Researcher: The target is a bacterial Hpt domain-containing protein, with this sequence: MIPQNQPGPLRISIDPDLRDLIPGFLQNRRLDIQALQEAVVVGNFDTIRTVGHRMRGDGGGYGFHMISEIGHALETAALQKNSQEITVRVQELTTYLGRIEVVYE

The starting nanobody, numbered sequentially along the chain, is: QVQLQESGGGLVQAGGSLRLSCAASGNIDDDDDMGWYRQAPGKEREFVAAIFSNGEIYYADSVKGRFTISRDNAKNTVYLQMNSLKPEDTAVYYCASIGRGYWGQGTQVTVSS

In silico complex, binder last:
Amino acid sequence: MIPQNQPGPLRISIDPDLRDLIPGFLQNRRLDIQALQEAVVVGNFDTIRTVGHRMRGDGGGYGFHMISEIGHALETAALQKNSQEITVRVQELTTYLGRIEVVYE
Amino acid sequence: QVQLQESGGGLVQAGGSLRLSCAASGNIDDDDDMGWYRQAPGKEREFVAAIFSNGEIYYADSVKGRFTISRDNAKNTVYLQMNSLKPEDTAVYYCASIGRGYWGQGTQVTVSS
Repeated sequence: MIPQNQPGPLRISIDPDLRDLIPGFLQNRRLDIQALQEAVVVGNFDTIRTVGHRMRGDGGGYGFHMISEIGHALETAALQKNSQEITVRVQELTTYLGRIEVVYE
Repeated sequence: QVQLQESGGGLVQAGGSLRLSCAASGNIDDDDDMGWYRQAPGKEREFVAAIFSNGEIYYADSVKGRFTISRDNAKNTVYLQMNSLKPEDTAVYYCASIGRGYWGQGTQVTVSS
């Protein structure tokens, strides 16, 4: 019987000059998940929009393009007050952060 | 486009202090993660300090307790206060807009014994 495979880690190639900052950057994204989960429960869409906007810019700049795409989607969903979409994107971010393996090349 | 201009470098005796400034200009709508790197002759460029957009601060172990990074958003300027300077701190110091890949031209710091 073939075992059920989970997807392998996502290898993300990052500029070596950023090596010392990547743990802090990724930890800040985990804090963002907590902030987003709290904000969606209380309907604080301004917080969600602000967090999404920053993720959009910083994700791309550090080389985490999926984080940038999720940030953009969160910003858009917050403007539309779409709590269901926000919840989906927060789960997507959570899954992504659990899968990535950073390599410095 | 963002442009970064370092200033404040110079020659100083061991045990002395210097304050570096990094003025940012151009499209600076939001605070960026900002940092300082340094490169001594014959060595790789190394991380010194960073201040994230959320205010969180990181230091290299070699400068902890001696250097302080700070930011003045009204002036779009990042500072590096360098105290208790050692000859090993001699390097060209670069300001960086970290996630967006902008670098300053560098400012020389020379610490004599």

Modeller: All structures and outcomes here come from computation, and none has been measured experimentally.

Researcher: What does arginine in place of the binder's Gly101, in CDR3, do?

Modeller: It is predicted to bind better. Glycine makes no steady contact, whereas arginine forms a salt bridge with the target's Asp15 and rests against its Gly61. Elsewhere, binder Asp29 gains a hydrogen bond to target His53, and binder Arg45 loses its salt bridge with target Asp17. A long, positive side chain probably suits this acidic edge. This becomes the running best.

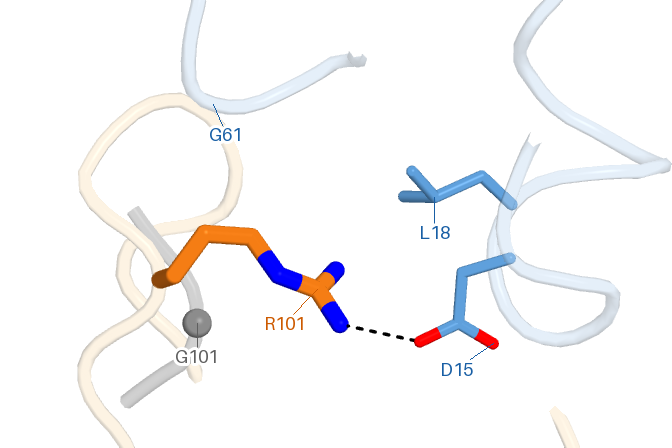
Arginine in place of Gly101 near target Asp15, Leu18 and Gly61, with the old side chain gray, the new one orange and target residues blue. Here and below, any dashes link polar atoms that lie close in one sampled model; the text follows the consensus of the predictions, so the two can differ.

Researcher: And histidine in place of Phe52, in CDR2?

Modeller: That ranks far worse. Phenylalanine lies against the target's Leu21, Gly24 and Phe25, and with histidine no reliable binding arrangement emerges. A smaller, more polar ring is presumably a poor partner for that hydrophobic patch. Phe52 stays.

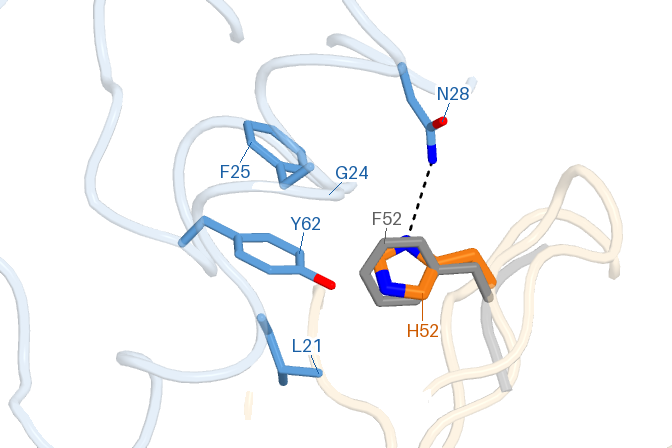
Histidine in place of Phe52, with target Leu21, Gly24, Phe25, Asn28 and Tyr62.

Researcher: What about serine in place of Asp31, glutamine in place of Asp32 and proline in place of Asp33, all in CDR1, with threonine in place of Gly99 in CDR3?

Modeller: The combination is far inferior by the score, and the complex cannot be placed with confidence. Beforehand, binder Asp31 only grazes target Arg54, and Gly99 only grazes target Gly57, Asp58, Gly61 and Tyr62. Binder Asp32 and Asp33 sit near the like-charged Asp58, but Asp33 also touches and hydrogen-bonds to target Tyr62. Losing that bond may outweigh any relief of repulsion, though no single mutation can be blamed. None is kept.

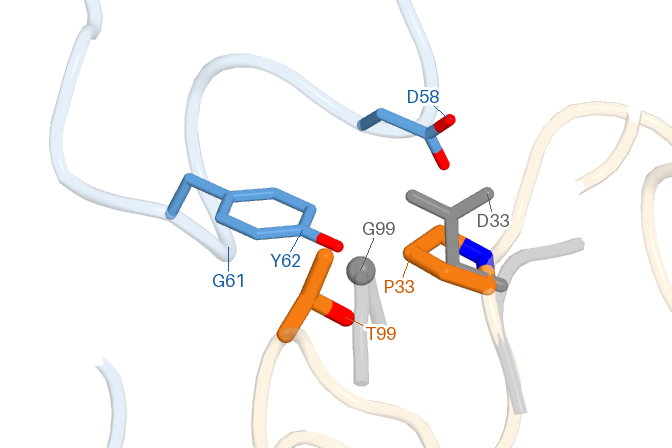
Proline in place of Asp33 and threonine in place of Gly99, laid onto the earlier pose by target Asp58, Gly61 and Tyr62.

Researcher: How does glutamate in place of Asp29, in CDR1, fare?

Modeller: It ranks about the same. The hydrogen bond to target His53 fades to a glancing contact, while binder Arg45 regains its salt bridge with target Asp17. The changes may offset each other, or neither may matter much. The running best keeps Asp29.

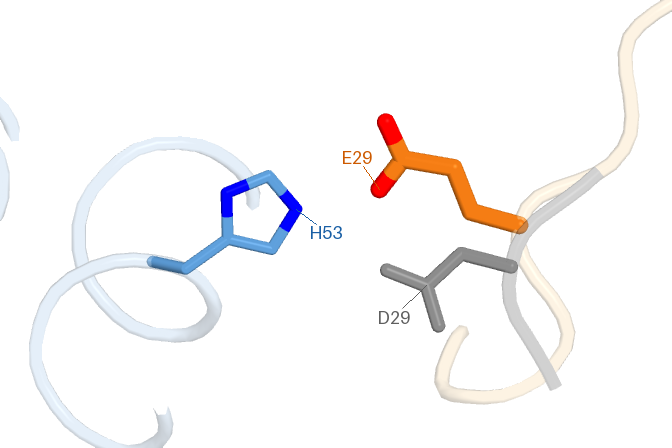
Glutamate in place of Asp29, beside target His53.

Researcher: And glutamate in place of Ile98, in CDR3?

Modeller: It is predicted to bind far worse. Isoleucine nestles against the target's Leu21 and Tyr62, and the glutamate variant has no dependable docked position. Burying a charge against those side chains would cost it its surrounding water with little in return, which likely explains the drop. Ile98 remains.

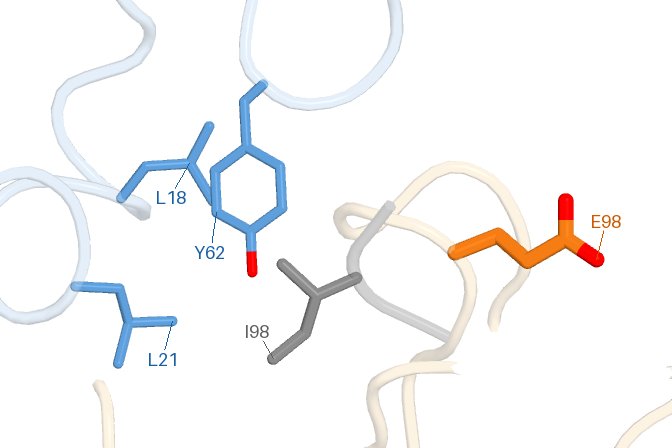
Glutamate in place of Ile98, laid onto the earlier pose near target Leu18, Leu21 and Tyr62.

Researcher: The next step puts glycine in place of Ser53, tyrosine in place of Asn54 and isoleucine in place of Glu56 in CDR2, plus proline in place of Gly99. What happens?

Modeller: Together they rank better. Ser53 only brushes target Arg54, while Gly53 hydrogen-bonds through its backbone to target Asn28. Asn54 and Glu56 both give up hydrogen bonds to Asn28. In exchange, Tyr54 lies along the target's Asn28, Leu31 and Asp32, hydrogen-bonding to that aspartate, and Ile56 meets target Gln27 and Leu31. Pro99 settles against target Gly61 and Tyr62, which glycine hardly reached.

Elsewhere, binder Tyr58 gains contact with target Pro23 and Gly24, and Arg101 forms a salt bridge with target Asp17. Binder Asp29 loses its bond to His53, Tyr37 its close fit against Asp17, and Ala50 its contact with Leu21. Broader nonpolar coverage of the helix plausibly helps, but this step cannot divide the credit. All four are carried forward.

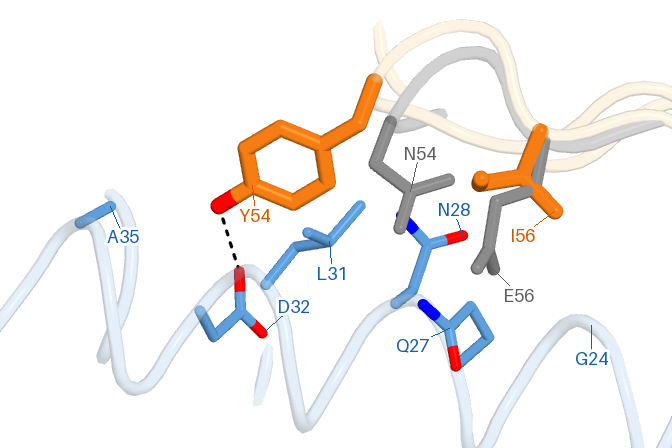
Tyrosine in place of Asn54 and isoleucine in place of Glu56, with the old binder laid onto the new pose by target Gly24, Gln27, Asn28, Leu31, Asp32 and Ala35.

Researcher: What does leucine in place of Phe52 do?

Modeller: It is expected to hurt badly. Leucine keeps target Gly24 but loses Leu21 and Phe25. Binder Ile56 also loses Gln27 and Leu31, and Tyr58 loses Pro23, although Asp33, Tyr37 and Ala50 pick up contacts with target Tyr62, Asp17 and Leu21, respectively. Taken with histidine, this suggests the site needs a ring that is both broad and nonpolar. The mutation is dropped.

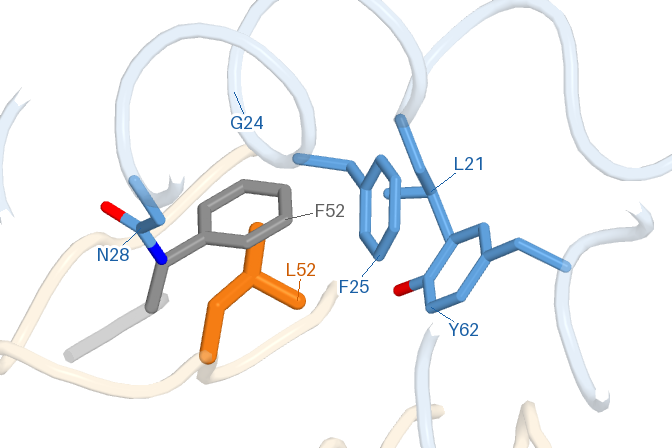
Leucine in place of Phe52, with target Leu21, Gly24, Phe25, Asn28 and Tyr62.

Researcher: And tryptophan in place of Tyr58, in CDR2?

Modeller: The two are about level by the score. Tyrosine touches the target's Pro23 and Gly24, and tryptophan retains only Pro23. Either aromatic ring seems acceptable, with no evident reward for extra bulk. Tyr58 stays.

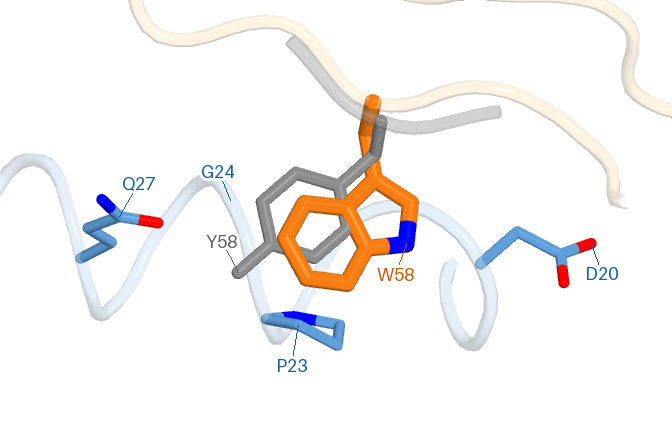
Tryptophan in place of Tyr58, near target Asp20, Pro23, Gly24 and Gln27.

Researcher: What about valine in place of Tyr54?

Modeller: That is predicted to bind far worse. Tyrosine spans the target's Asn28, Leu31 and Asp32, whereas valine leaves the binding arrangement uncertain. It is probably too short to cover that stretch, and it has no hydroxyl to offer the aspartate. The running best keeps Tyr54.

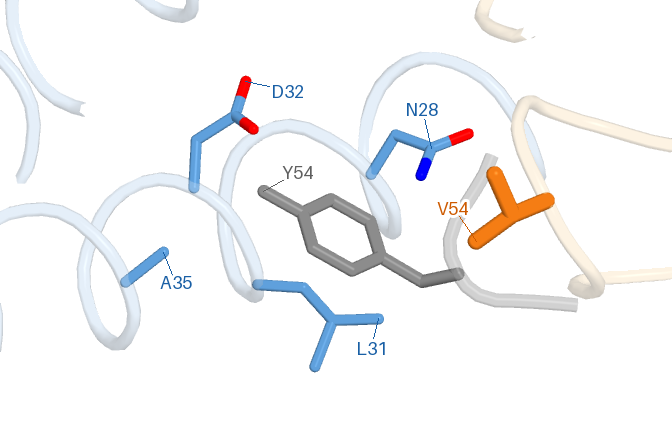
Valine in place of Tyr54, laid onto the earlier pose by target Asn28, Leu31, Asp32 and Ala35.

Researcher: How about serine in place of Gly53, restoring the starting residue?

Modeller: It ranks worse. Serine still hydrogen-bonds to target Asn28, but glycine's backbone bond gives way. Glycine may allow a closer approach or a more comfortable turn in the loop, though the contacts alone do not settle this. Gly53 is retained.

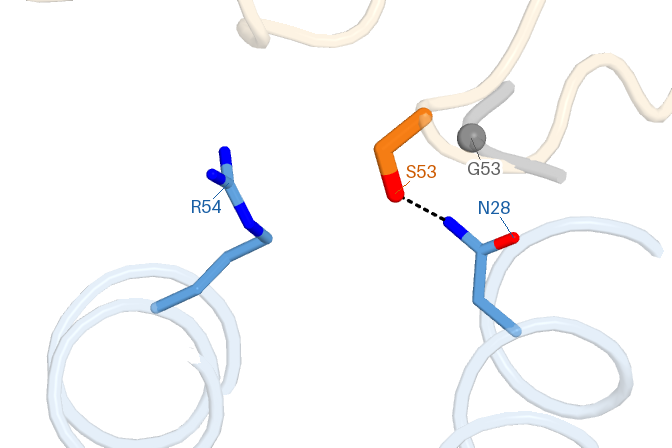
Serine in place of Gly53, with target Asn28 and Arg54.

Researcher: And serine in place of Ile56?

Modeller: By the score, it is far inferior. Serine trades isoleucine's contacts with target Gln27 and Leu31 for a hydrogen bond to Asn28. Binder Gly53 loses its own bond to Asn28, Tyr54 loses Leu31, and Arg101 loses its salt bridge with Asp17. New contacts from binder Asp33 to target Tyr62 and from Tyr54 to target Arg54 do not compensate. Nonpolar bulk here appears to support the neighboring contacts too, so Ile56 stays.

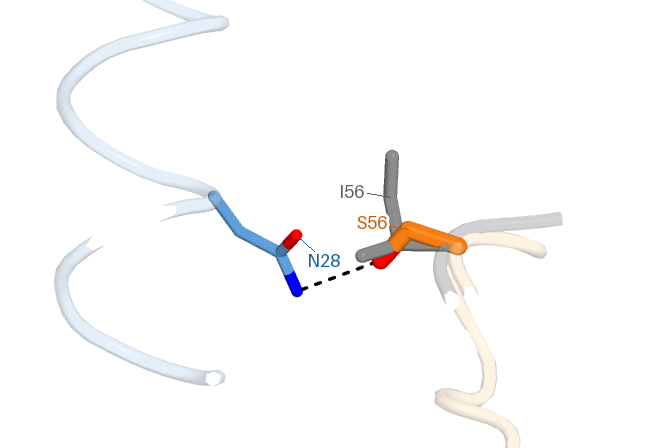
Serine in place of Ile56 near target Asn28, with the old binder laid onto the new pose.

Researcher: What does leucine in place of Ile98 do?

Modeller: It is expected to help. Isoleucine touches target Leu21 and Tyr62, and leucine keeps only Leu21, so the contacts do not explain the gain. Unlike glutamate, leucine preserves the hydrophobic character, and its different branching may fit more easily. Leu98 joins the running best.

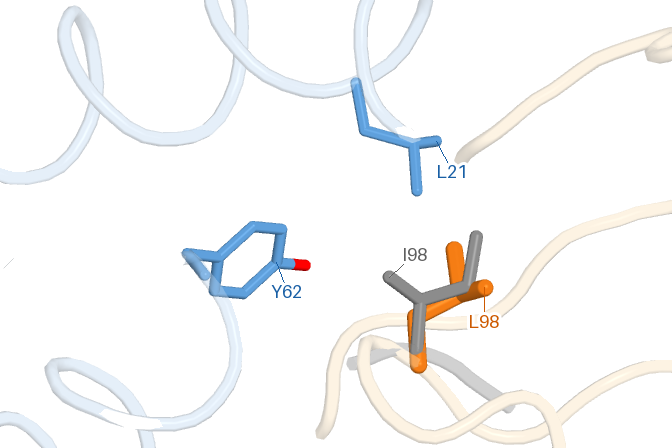
Leucine in place of Ile98, with target Leu21 and Tyr62.

Researcher: And valine in place of Pro99?

Modeller: That ranks far worse. Valine keeps target Tyr62 but contacts Asp58 instead of Gly61, while binder Asp33 gains contact with Tyr62. Proline's ring restricts the backbone and may hold CDR3 in a shape that fits over Gly61, which a similarly sized hydrophobic residue need not do. Pro99 remains.

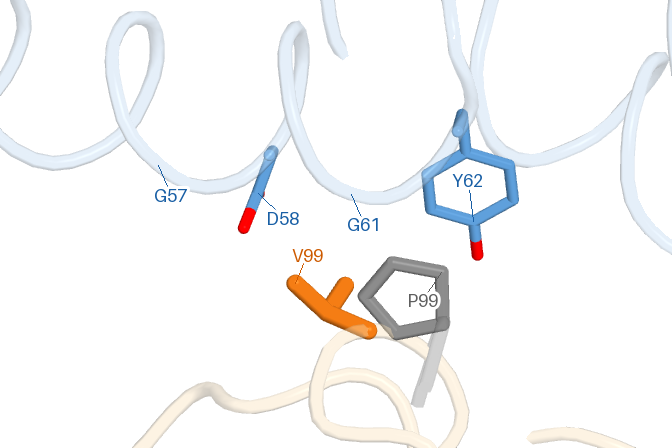
Valine in place of Pro99, near target Gly57, Asp58, Gly61 and Tyr62.

Researcher: With Leu98 present, how does serine in place of Gly53 fare?

Modeller: It is again predicted to bind worse. A serine hydrogen bond to target Asn28 replaces glycine's backbone bond, and binder Tyr54 gains one to target Arg54. The extra bond is not enough, and the preference for glycine holds with either residue at 98. Gly53 stays.

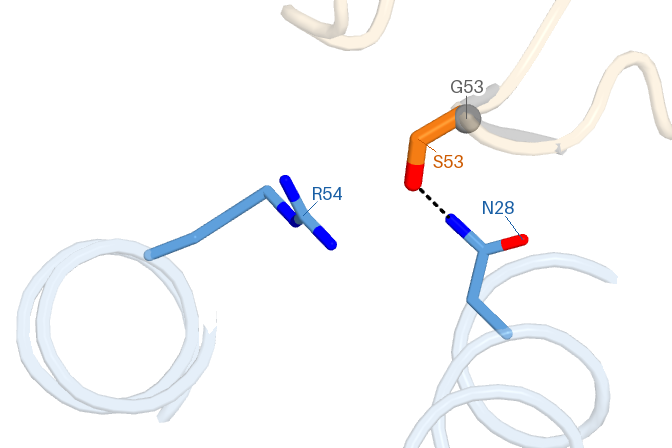
Serine in place of Gly53, beside target Asn28 and Arg54.

Researcher: What about valine in place of Asp33, tyrosine in place of Phe52, leucine in place of Ile56 and valine in place of Pro99?

Modeller: The set is expected to hurt greatly, and no trustworthy complex emerges. The original residues supply Asp33's hydrogen bond to target Tyr62, Phe52's fit against Leu21, Gly24 and Phe25, Ile56's against Gln27 and Leu31, and Pro99's against Gly61 and Tyr62. Valine at 99 ranks far worse by itself, so the other three cannot be judged individually. None is carried forward.

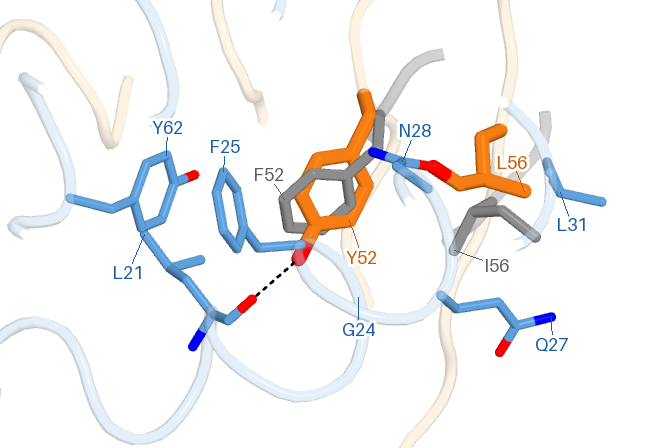
Tyrosine in place of Phe52 and leucine in place of Ile56, with target Leu21, Gly24, Phe25, Gln27, Asn28, Leu31 and Tyr62.

Researcher: And asparagine in place of Asp29?

Modeller: Predicted binding is essentially unchanged. Both residues merely skim target Arg54, so the charge here seems to matter little. Asp29 stays.

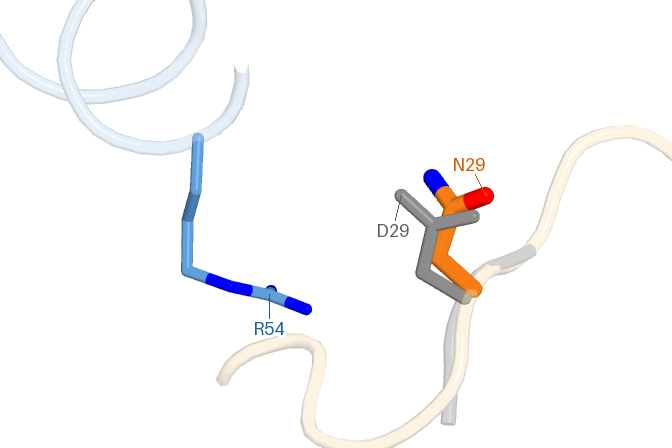
Asparagine in place of Asp29, near target Arg54.

Researcher: Which design comes out best overall?

Modeller: The one carrying Gly53, Tyr54, Ile56, Leu98, Pro99 and Arg101. It ranks far better than the start, and its interface is predicted with confidence.

Its sequence is: QVQLQESGGGLVQAGGSLRLSCAASGNIDDDDDMGWYRQAPGKEREFVAAIFGYGIIYYADSVKGRFTISRDNAKNTVYLQMNSLKPEDTAVYYCASLPRRYWGQGTQVTVSS

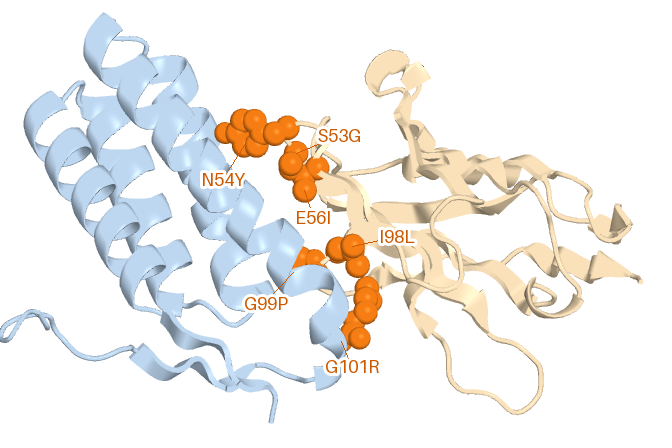
The whole final complex, with the target pale blue, the binder pale orange and the side chains that differ from the start as orange spheres.

Researcher: What does this target want from a binder?

Modeller: The predictions favor close nonpolar coverage of its helices, with a few well-placed polar bonds. Around target Leu21, they favor phenylalanine at binder position 52 and leucine at 98, alongside framework Phe47, which also touches target Asp20. Along the helix, they favor an aromatic at 58 against Pro23, isoleucine at 56 against Gln27 and Leu31, glycine at 53 for the backbone bond to Asn28, and tyrosine at 54 reaching the target's Asp32. Proline at 99 suits target Gly61 and Tyr62.

Arginine is favored at 101, although its salt bridges are not steady features of the final complex. There, binder Asp32 pairs with target Arg54, and Asp33 hydrogen-bonds to Tyr62 despite the nearby negative charge of Asp58. Position 29 tolerates similar polar residues.

The predictions argue against histidine or leucine at 52, serine at 53 or 56, valine at 54 or 99, and a negative charge at 98. Above all, they disfavor trading a snug hydrophobic contact for a smaller or more polar side chain, even when a hydrogen bond comes with it.